The starting design is a nanobody that lies across the β-strands of its target, elongation factor 1-beta from Nitrososphaerota, touching them with its CDR loops and part of its framework. All structures and outcomes here come from a structural model: plausible predictions, but unconfirmed by experiment.

Target sequence: MAKVLMLIRVMPSDETVDLDGLVDKISKGLPEGIELRESKREPIAFGAESLLMAFTMPDEEGHAYALEEYLRSFPEIQEFVTEFVTRI

Starting nanobody: QVQLQESGGGLVQAGGSLRLSCVASGRIDSDWIMVWFRQAPGKERKFVAAIFSALTVYAESVKGRFTISRDNAKNTVHLQMNSLKPEDTAVYYCHSRDGTTSKSYWGKGTQVTVSS

In silico complex, binder last:
Amino acid sequence: MAKVLMLIRVMPSDETVDLDGLVDKISKGLPEGIELRESKREPIAFGAESLLMAFTMPDEEGHAYALEEYLRSFPEIQEFVTEFVTRI
Amino acid sequence: QVQLQESGGGLVQAGGSLRLSCVASGRIDSDWIMVWFRQAPGKERKFVAAIFSALTVYAESVKGRFTISRDNAKNTVHLQMNSLKPEDTAVYYCHSRDGTTSKSYWGKGTQVTVSS
Repeated sequence: MAKVLMLIRVMPSDETVDLDGLVDKISKGLPEGIELRESKREPIAFGAESLLMAFTMPDEEGHAYALEEYLRSFPEIQEFVTEFVTRI
Repeated sequence: QVQLQESGGGLVQAGGSLRLSCVASGRIDSDWIMVWFRQAPGKERKFVAAIFSALTVYAESVKGRFTISRDNAKNTVHLQMNSLKPEDTAVYYCHSRDGTTSKSYWGKGTQVTVSS
């Protein structure tokens, strides 16, 4: 079955957010079919960090939307940006 | 305007190694996504590997054999290809996406041929 790779940058709501804990929370509650493949912290500016996250999912309608709605449910997330989408 | 130029392709026997390079003509920031794709004759272009800051992702078919890396000081991305197989034969394309503008750029490709 064809799969899609989505790279998403996640900005935490403030610098007190435990980013490792946030990765764990995101990973444990992912919608069915969606997997977290990799994540890394990234410095952005003035000592702040963001999360870079790589997700995979079936190449079917609805999965990208479900992931985005899922991420919107986290108060620890100020915003997120989909940086790259490709079939794999 | 960014232009990408691949190099390092060639003919190699199965089990051998090649190192591909992709040089960008403009500055590439940590926000840029650098990706390798490949296209075998008569097939669709397929994802090989991506690097986004320190995050790396690989197609399952190349995991453990290929390594993507970047040298931001030289505007260069590399693909180290070890344990090459005939099915790795393809034109390899460098692809870049500007994280702030979402503009994407493609190189012209470099041929890799793996003989048995």

Numbering is sequential along each chain and follows no antibody scheme. The binder's I33 and V35 (CDR1) and R97 (CDR3) gather around target F84. In CDR2, F52 rests on target L7, L52 and E83, S53 hydrogen-bonds to target E42, L55 lies along target E38, S39, K40 and L52, and V57 meets target L5. From the framework, F47 covers target L5 and I88, and E60 forms a salt bridge with target R37. This design begins as the current lead.

The first candidate changes S to G at position 30, I to L at 33 and V to D at 57, and it ranks far lower. The model finds no reliable pose. Placing a charged aspartate where valine met target L5 is a plausible cause, though the mutations are not tested separately.

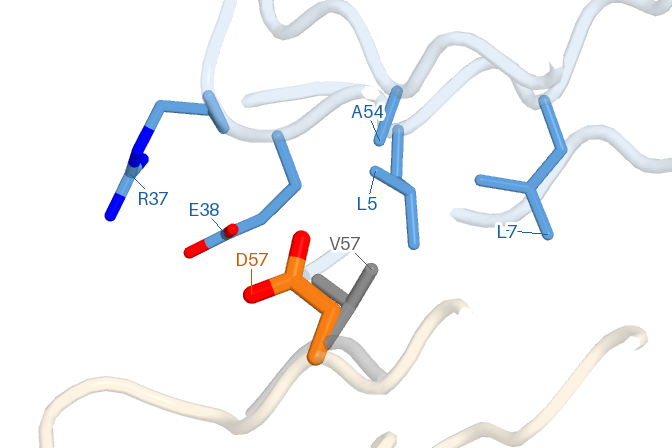
V to D at position 57, overlaid on the earlier pose, with the old side chain gray, the new one orange and target residues including L5, L7 and R37 blue. In every panel, a dashed line is a polar contact in that particular model; the discussion ignores those that don't recur across predictions.

Glycine replaces both S at position 30 and L at 55 in the next candidate, which comes out far behind in the prediction. Its placement is uncertain. Binder S30 has no stable contact to lose, so suspicion falls on removing the leucine that covers target E38 through K40.

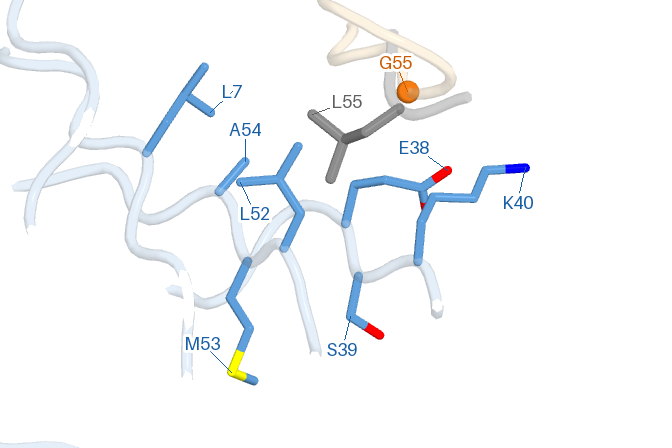
L to G at position 55, beside target E38, S39, K40 and L52.

Combining S to G at position 30, I to R at 33 and F to I at 52 underperforms badly in silico. No dependable pose emerges. A charge beside target F84 and a smaller side chain over target L7 and L52 could each disturb nonpolar packing.

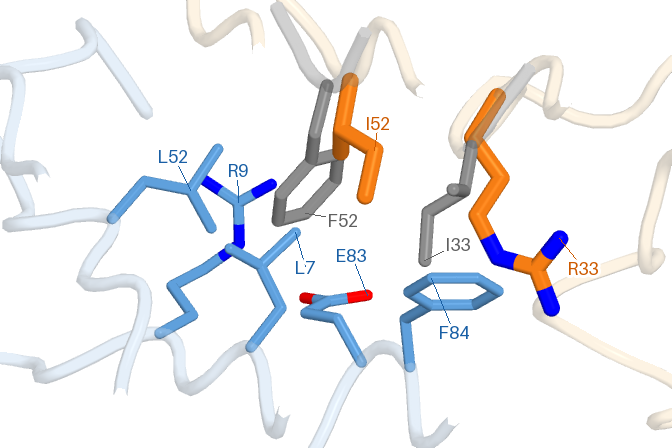
F to I at position 52 and I to R at 33, near target L7, L52 and F84.

With I to P at position 33, S to V at 53 and L to F at 55, the nanobody is predicted to bind far worse. Its new contacts cannot be assigned. Proline restricts the backbone, valine lacks the hydroxyl that reached target E42, and phenylalanine needs more room, but their shares of the loss are unknown.

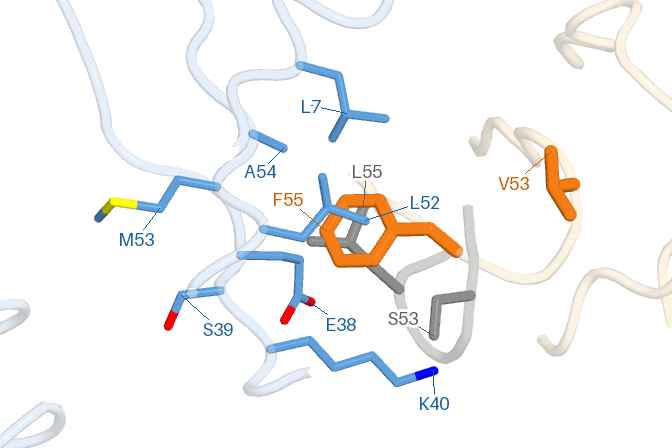
L to F at position 55 and S to V at 53, facing target E38, K40 and L52.

Changing D to Q at position 31, A to M at 54 and L to F at 55 ranks far lower. Binder Q31 only grazes target R9, and M54 finds no lasting partner. F55 keeps the leucine's contacts and adds target L7, M53 and A54, but the binder loses its salt bridge to target R37, F47's contact with target L5 and F52's with target E83. The larger ring may fit locally at the expense of the wider interface.

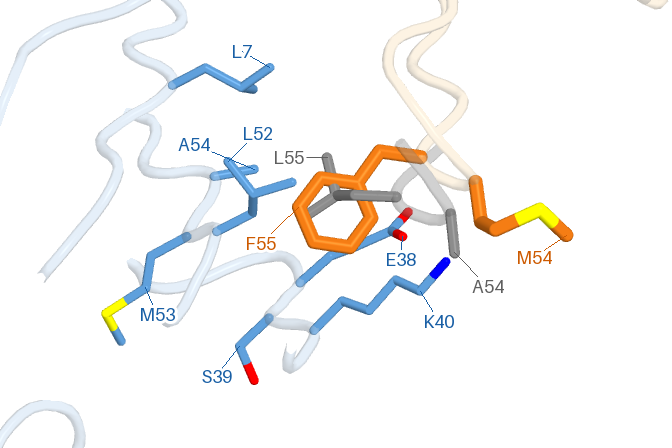
L to F at position 55 and A to M at 54, with target L7, E38, K40 and M53.

A candidate carrying F to M at position 52, A to W at 54 and T to Q at 56 falls far behind in the prediction. Methionine reaches the same target residues as the phenylalanine, while positions 54 and 56 still only brush target K40 and E38. The contacts do not explain the drop.

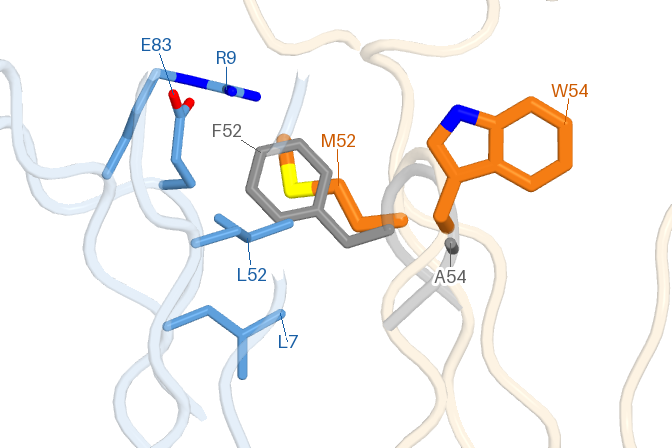
F to M at position 52 and A to W at 54, with target L7, R9, L52 and E83.

The mutations S to Y at position 30, I to W at 33 and L to Y at 55 together underperform by a wide margin in silico. The model cannot place this binder with confidence. Large aromatic groups may crowd the sites that its I33 and L55 occupied.

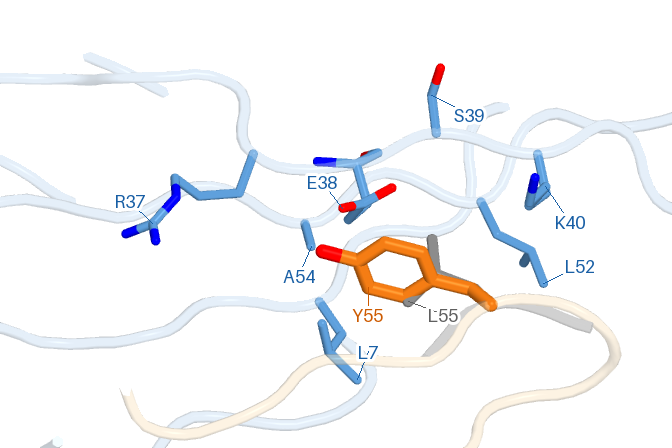
L to Y at position 55, overlaid on the earlier pose near target E38, S39 and K40.

Pairing S to K at position 30 with L to S at 55 is predicted to bind far worse. The pose is unresolved. Small, polar serine probably cannot replace leucine's cover over target L52 and the neighboring strand.

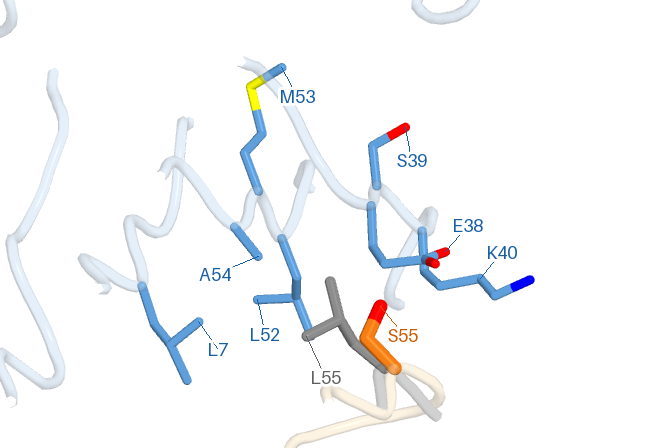
L to S at position 55, overlaid on the earlier pose beside target E38, K40 and L52.

Next, I to Y at position 33, F to I at 52 and L to R at 55 give a candidate that ranks far lower. It has no trustworthy pose. All three mutations alter nonpolar contacts, and the arginine may also be repelled by target K40.

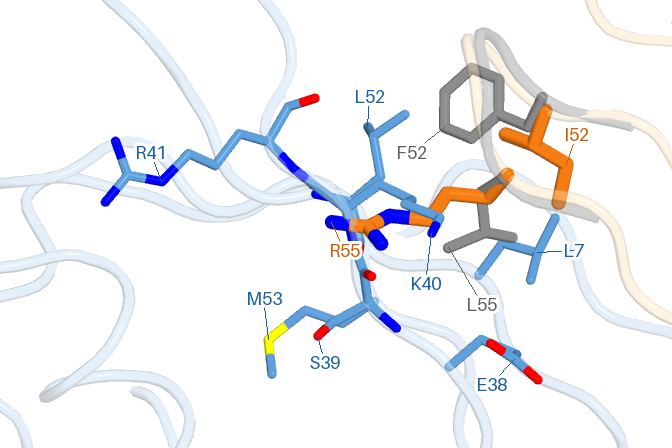
L to R at position 55 and F to I at 52, overlaid on the earlier pose near target L7, K40 and L52.

Mutating F to Y at position 52, S to V at 53 and L to E at 55 leaves the design far behind in the prediction. No clear binding mode appears. Although target K40 offers an opposite charge, glutamate may be a poor substitute where leucine supplied shape and nonpolar surface.

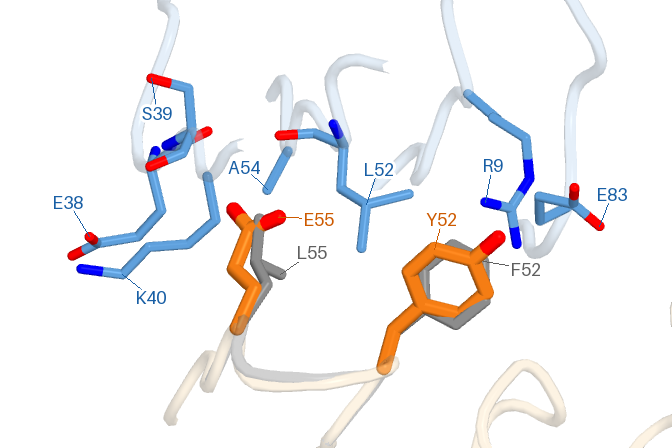
L to E at position 55 and F to Y at 52, overlaid on the earlier pose near target E38, K40 and E83.

Exchanging I to V at position 33 and V to I at 35 ranks about level with the current lead. Both new residues still press against target F84, suggesting that its ring tolerates small changes among branched aliphatic neighbors. The starting design stays in place.

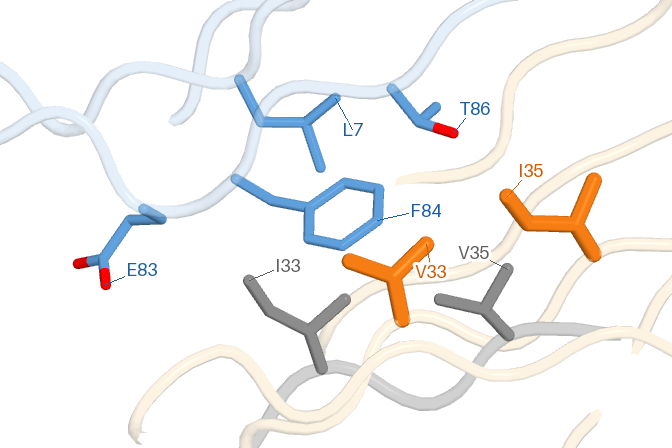
I to V at position 33 and V to I at 35, around target F84 and T86.

The candidate with S to V at position 53, R to Y at 97 and S to R at 102 comes out ahead in the prediction and becomes the current lead. Binder Y97 retains the contact with target F84, adds packing on target E83 and hydrogen-bonds to that residue's backbone, a double role suited to a ring bearing a hydroxyl. V53 trades the hydrogen bond to target E42 for packing on target E38 and K40. R102 just reaches target V81 and E83, where serine had no steady partner.

The pose also shifts. Binder D31 gains target K40, and F52 leaves target E83 for target E38 and A54, while F47 loses target L5 and L55 loses target S39. No single mutation can take the credit, but V53, present in two earlier losing candidates, is evidently acceptable in this setting.

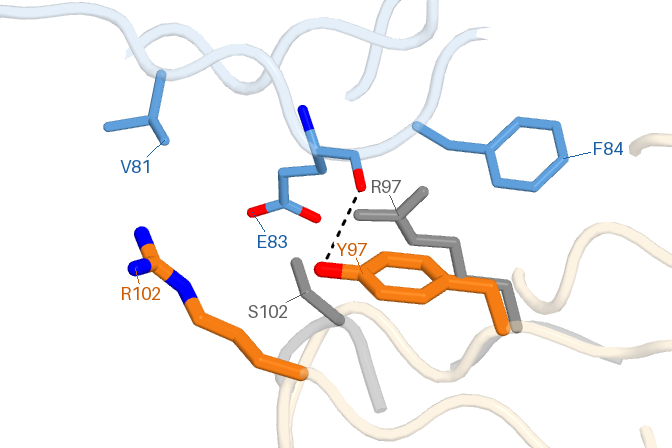
R to Y at position 97 and S to R at 102, near target V81, E83 and F84, with the old binder overlaid on the new pose.

On this new lead, I to V at position 33, F to V at 52 and H to M at 95 make little difference in silico and are not kept. V33 preserves contacts with target L7 and F84, and M95, like the histidine, meets target F84. V52 holds only target L52, giving up target L7, E38 and A54. The pose moves, and gains elsewhere, such as binder F47 returning to target L5, may offset the missing ring.

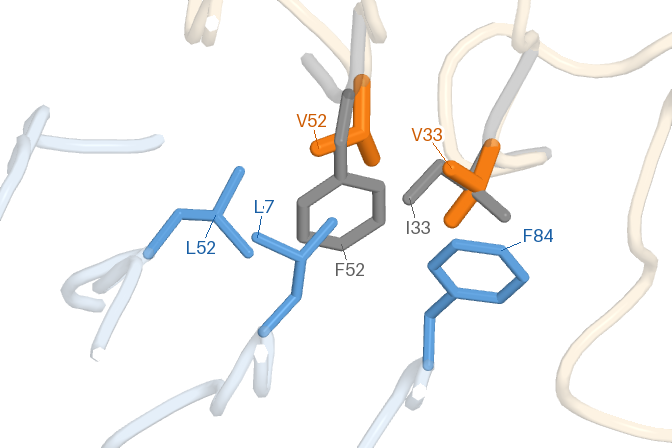
F to V at position 52 and I to V at 33, near target L7, L52 and F84, with the old binder overlaid on the new pose.

Introducing I to V at position 33, V to I at 53 and A to H at 54 is predicted to bind worse than the current lead. Position 33 keeps its partners, but I53 moves from target E38 and K40 to target E42 and L52. H54 lies against target K40 and hydrogen-bonds to the backbone of target R41, losing alanine's backbone hydrogen bond to target E38. In the shifted pose, binder F52 also leaves target E38 and A54, so a loosened hold around E38 may contribute.

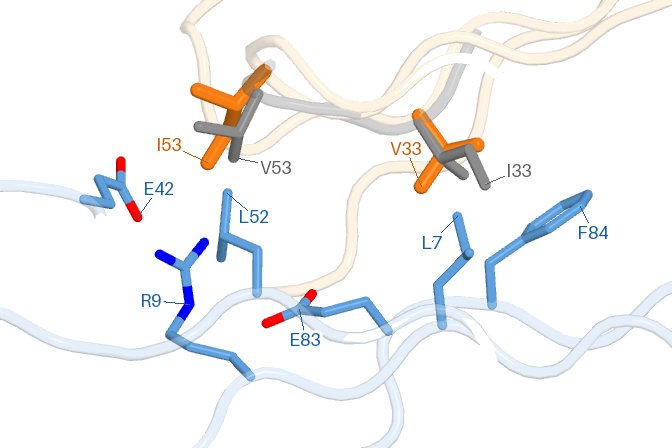
I to V at position 33 and V to I at 53, near target E42, L52 and F84, with the old binder overlaid on the new pose.

Together, A to R at position 54 and G to T at 99 outperform the current lead in silico, and both are carried forward. Each position keeps its backbone hydrogen bond, 54 to target E38 and 99 to target R9. R54 adds a salt bridge with target E38, while T99 hydrogen-bonds to target E42 and rests on target L52. Binder I33 loses target L7. The gain plausibly comes from adding complementary side chains where the backbone is already anchored.

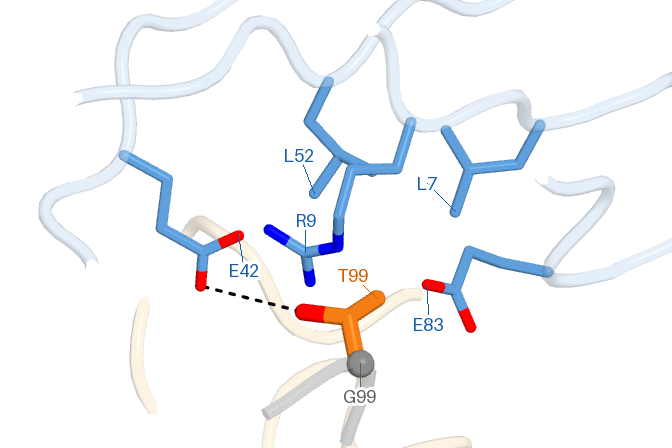
G to T at position 99, among target R9, E42 and L52.

With S to D at position 30, W to N at 32 and T to I at 100, the candidate ranks higher and becomes the current lead. I100 settles against target E42, which threonine only skimmed. D30 gives up serine's hydrogen bond to target K40, but neighboring D31 turns its packing on that lysine into a salt bridge, and binder F52 now touches it too. Position 32 has no stable target contact before or after, so any effect there is probably indirect. The three contributions cannot be separated.

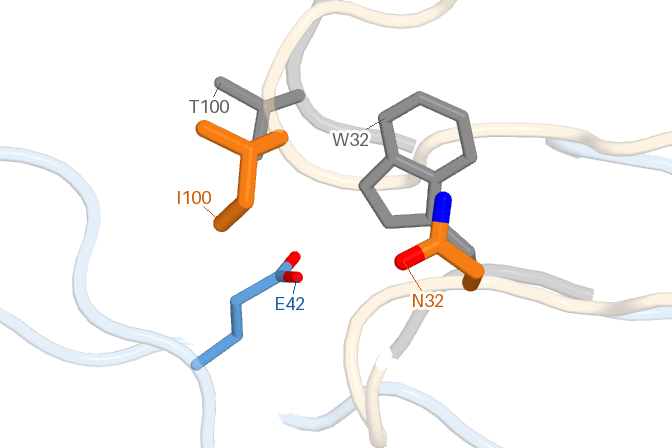
T to I at position 100 and W to N at 32, with target E42.

This design is the best overall and is predicted to bind far better than the start. It carries the new residues D30, N32, V53, R54, Y97, T99, I100 and R102.

Final sequence: QVQLQESGGGLVQAGGSLRLSCVASGRIDDDNIMVWFRQAPGKERKFVAAIFVRLTVYAESVKGRFTISRDNAKNTVHLQMNSLKPEDTAVYYCHSYDTITRKSYWGKGTQVTVSS

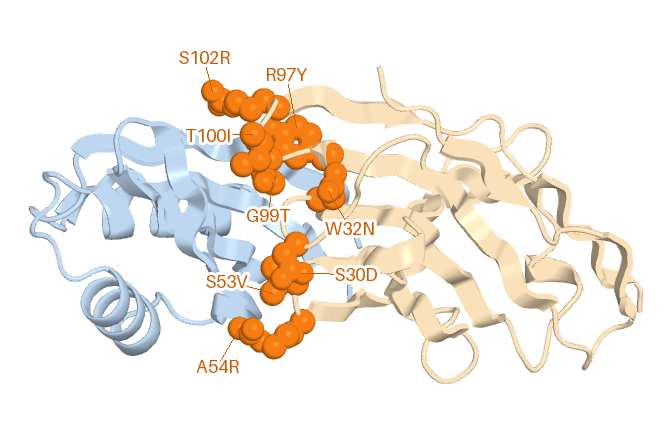
The whole final complex, with the target pale blue, the binder pale orange and side chains that differ from the start as orange spheres.

The predictions favor a binder that covers the nonpolar parts of the target's strands and pairs with the charges around them. Target F84 is enclosed by modest aliphatic side chains at binder positions 33 and 35, together with H95 and a tyrosine at 97 that also hydrogen-bonds to target E83. In CDR2, F52 spans target L7, L52 and A54, while V53 and L55 lie against the strand bearing target E38. Binder F47 and V57 cover target I88. Around this core, the favored design pairs D31 with target K40, R54 with target E38 and R102 with target E83. Its T99 and I100 engage target E42, and the backbone at 54 and 99 bonds to target E38 and R9.

The predictions argue most consistently against replacing binder L55: every candidate that does so ranks far lower, though always with other mutations present. With the same caveat, they disfavor a charge at 57, proline, arginine or a large aromatic at 33, and methionine, tryptophan or histidine at 54. They favor keeping the nonpolar core and adding well-matched contacts at its edges.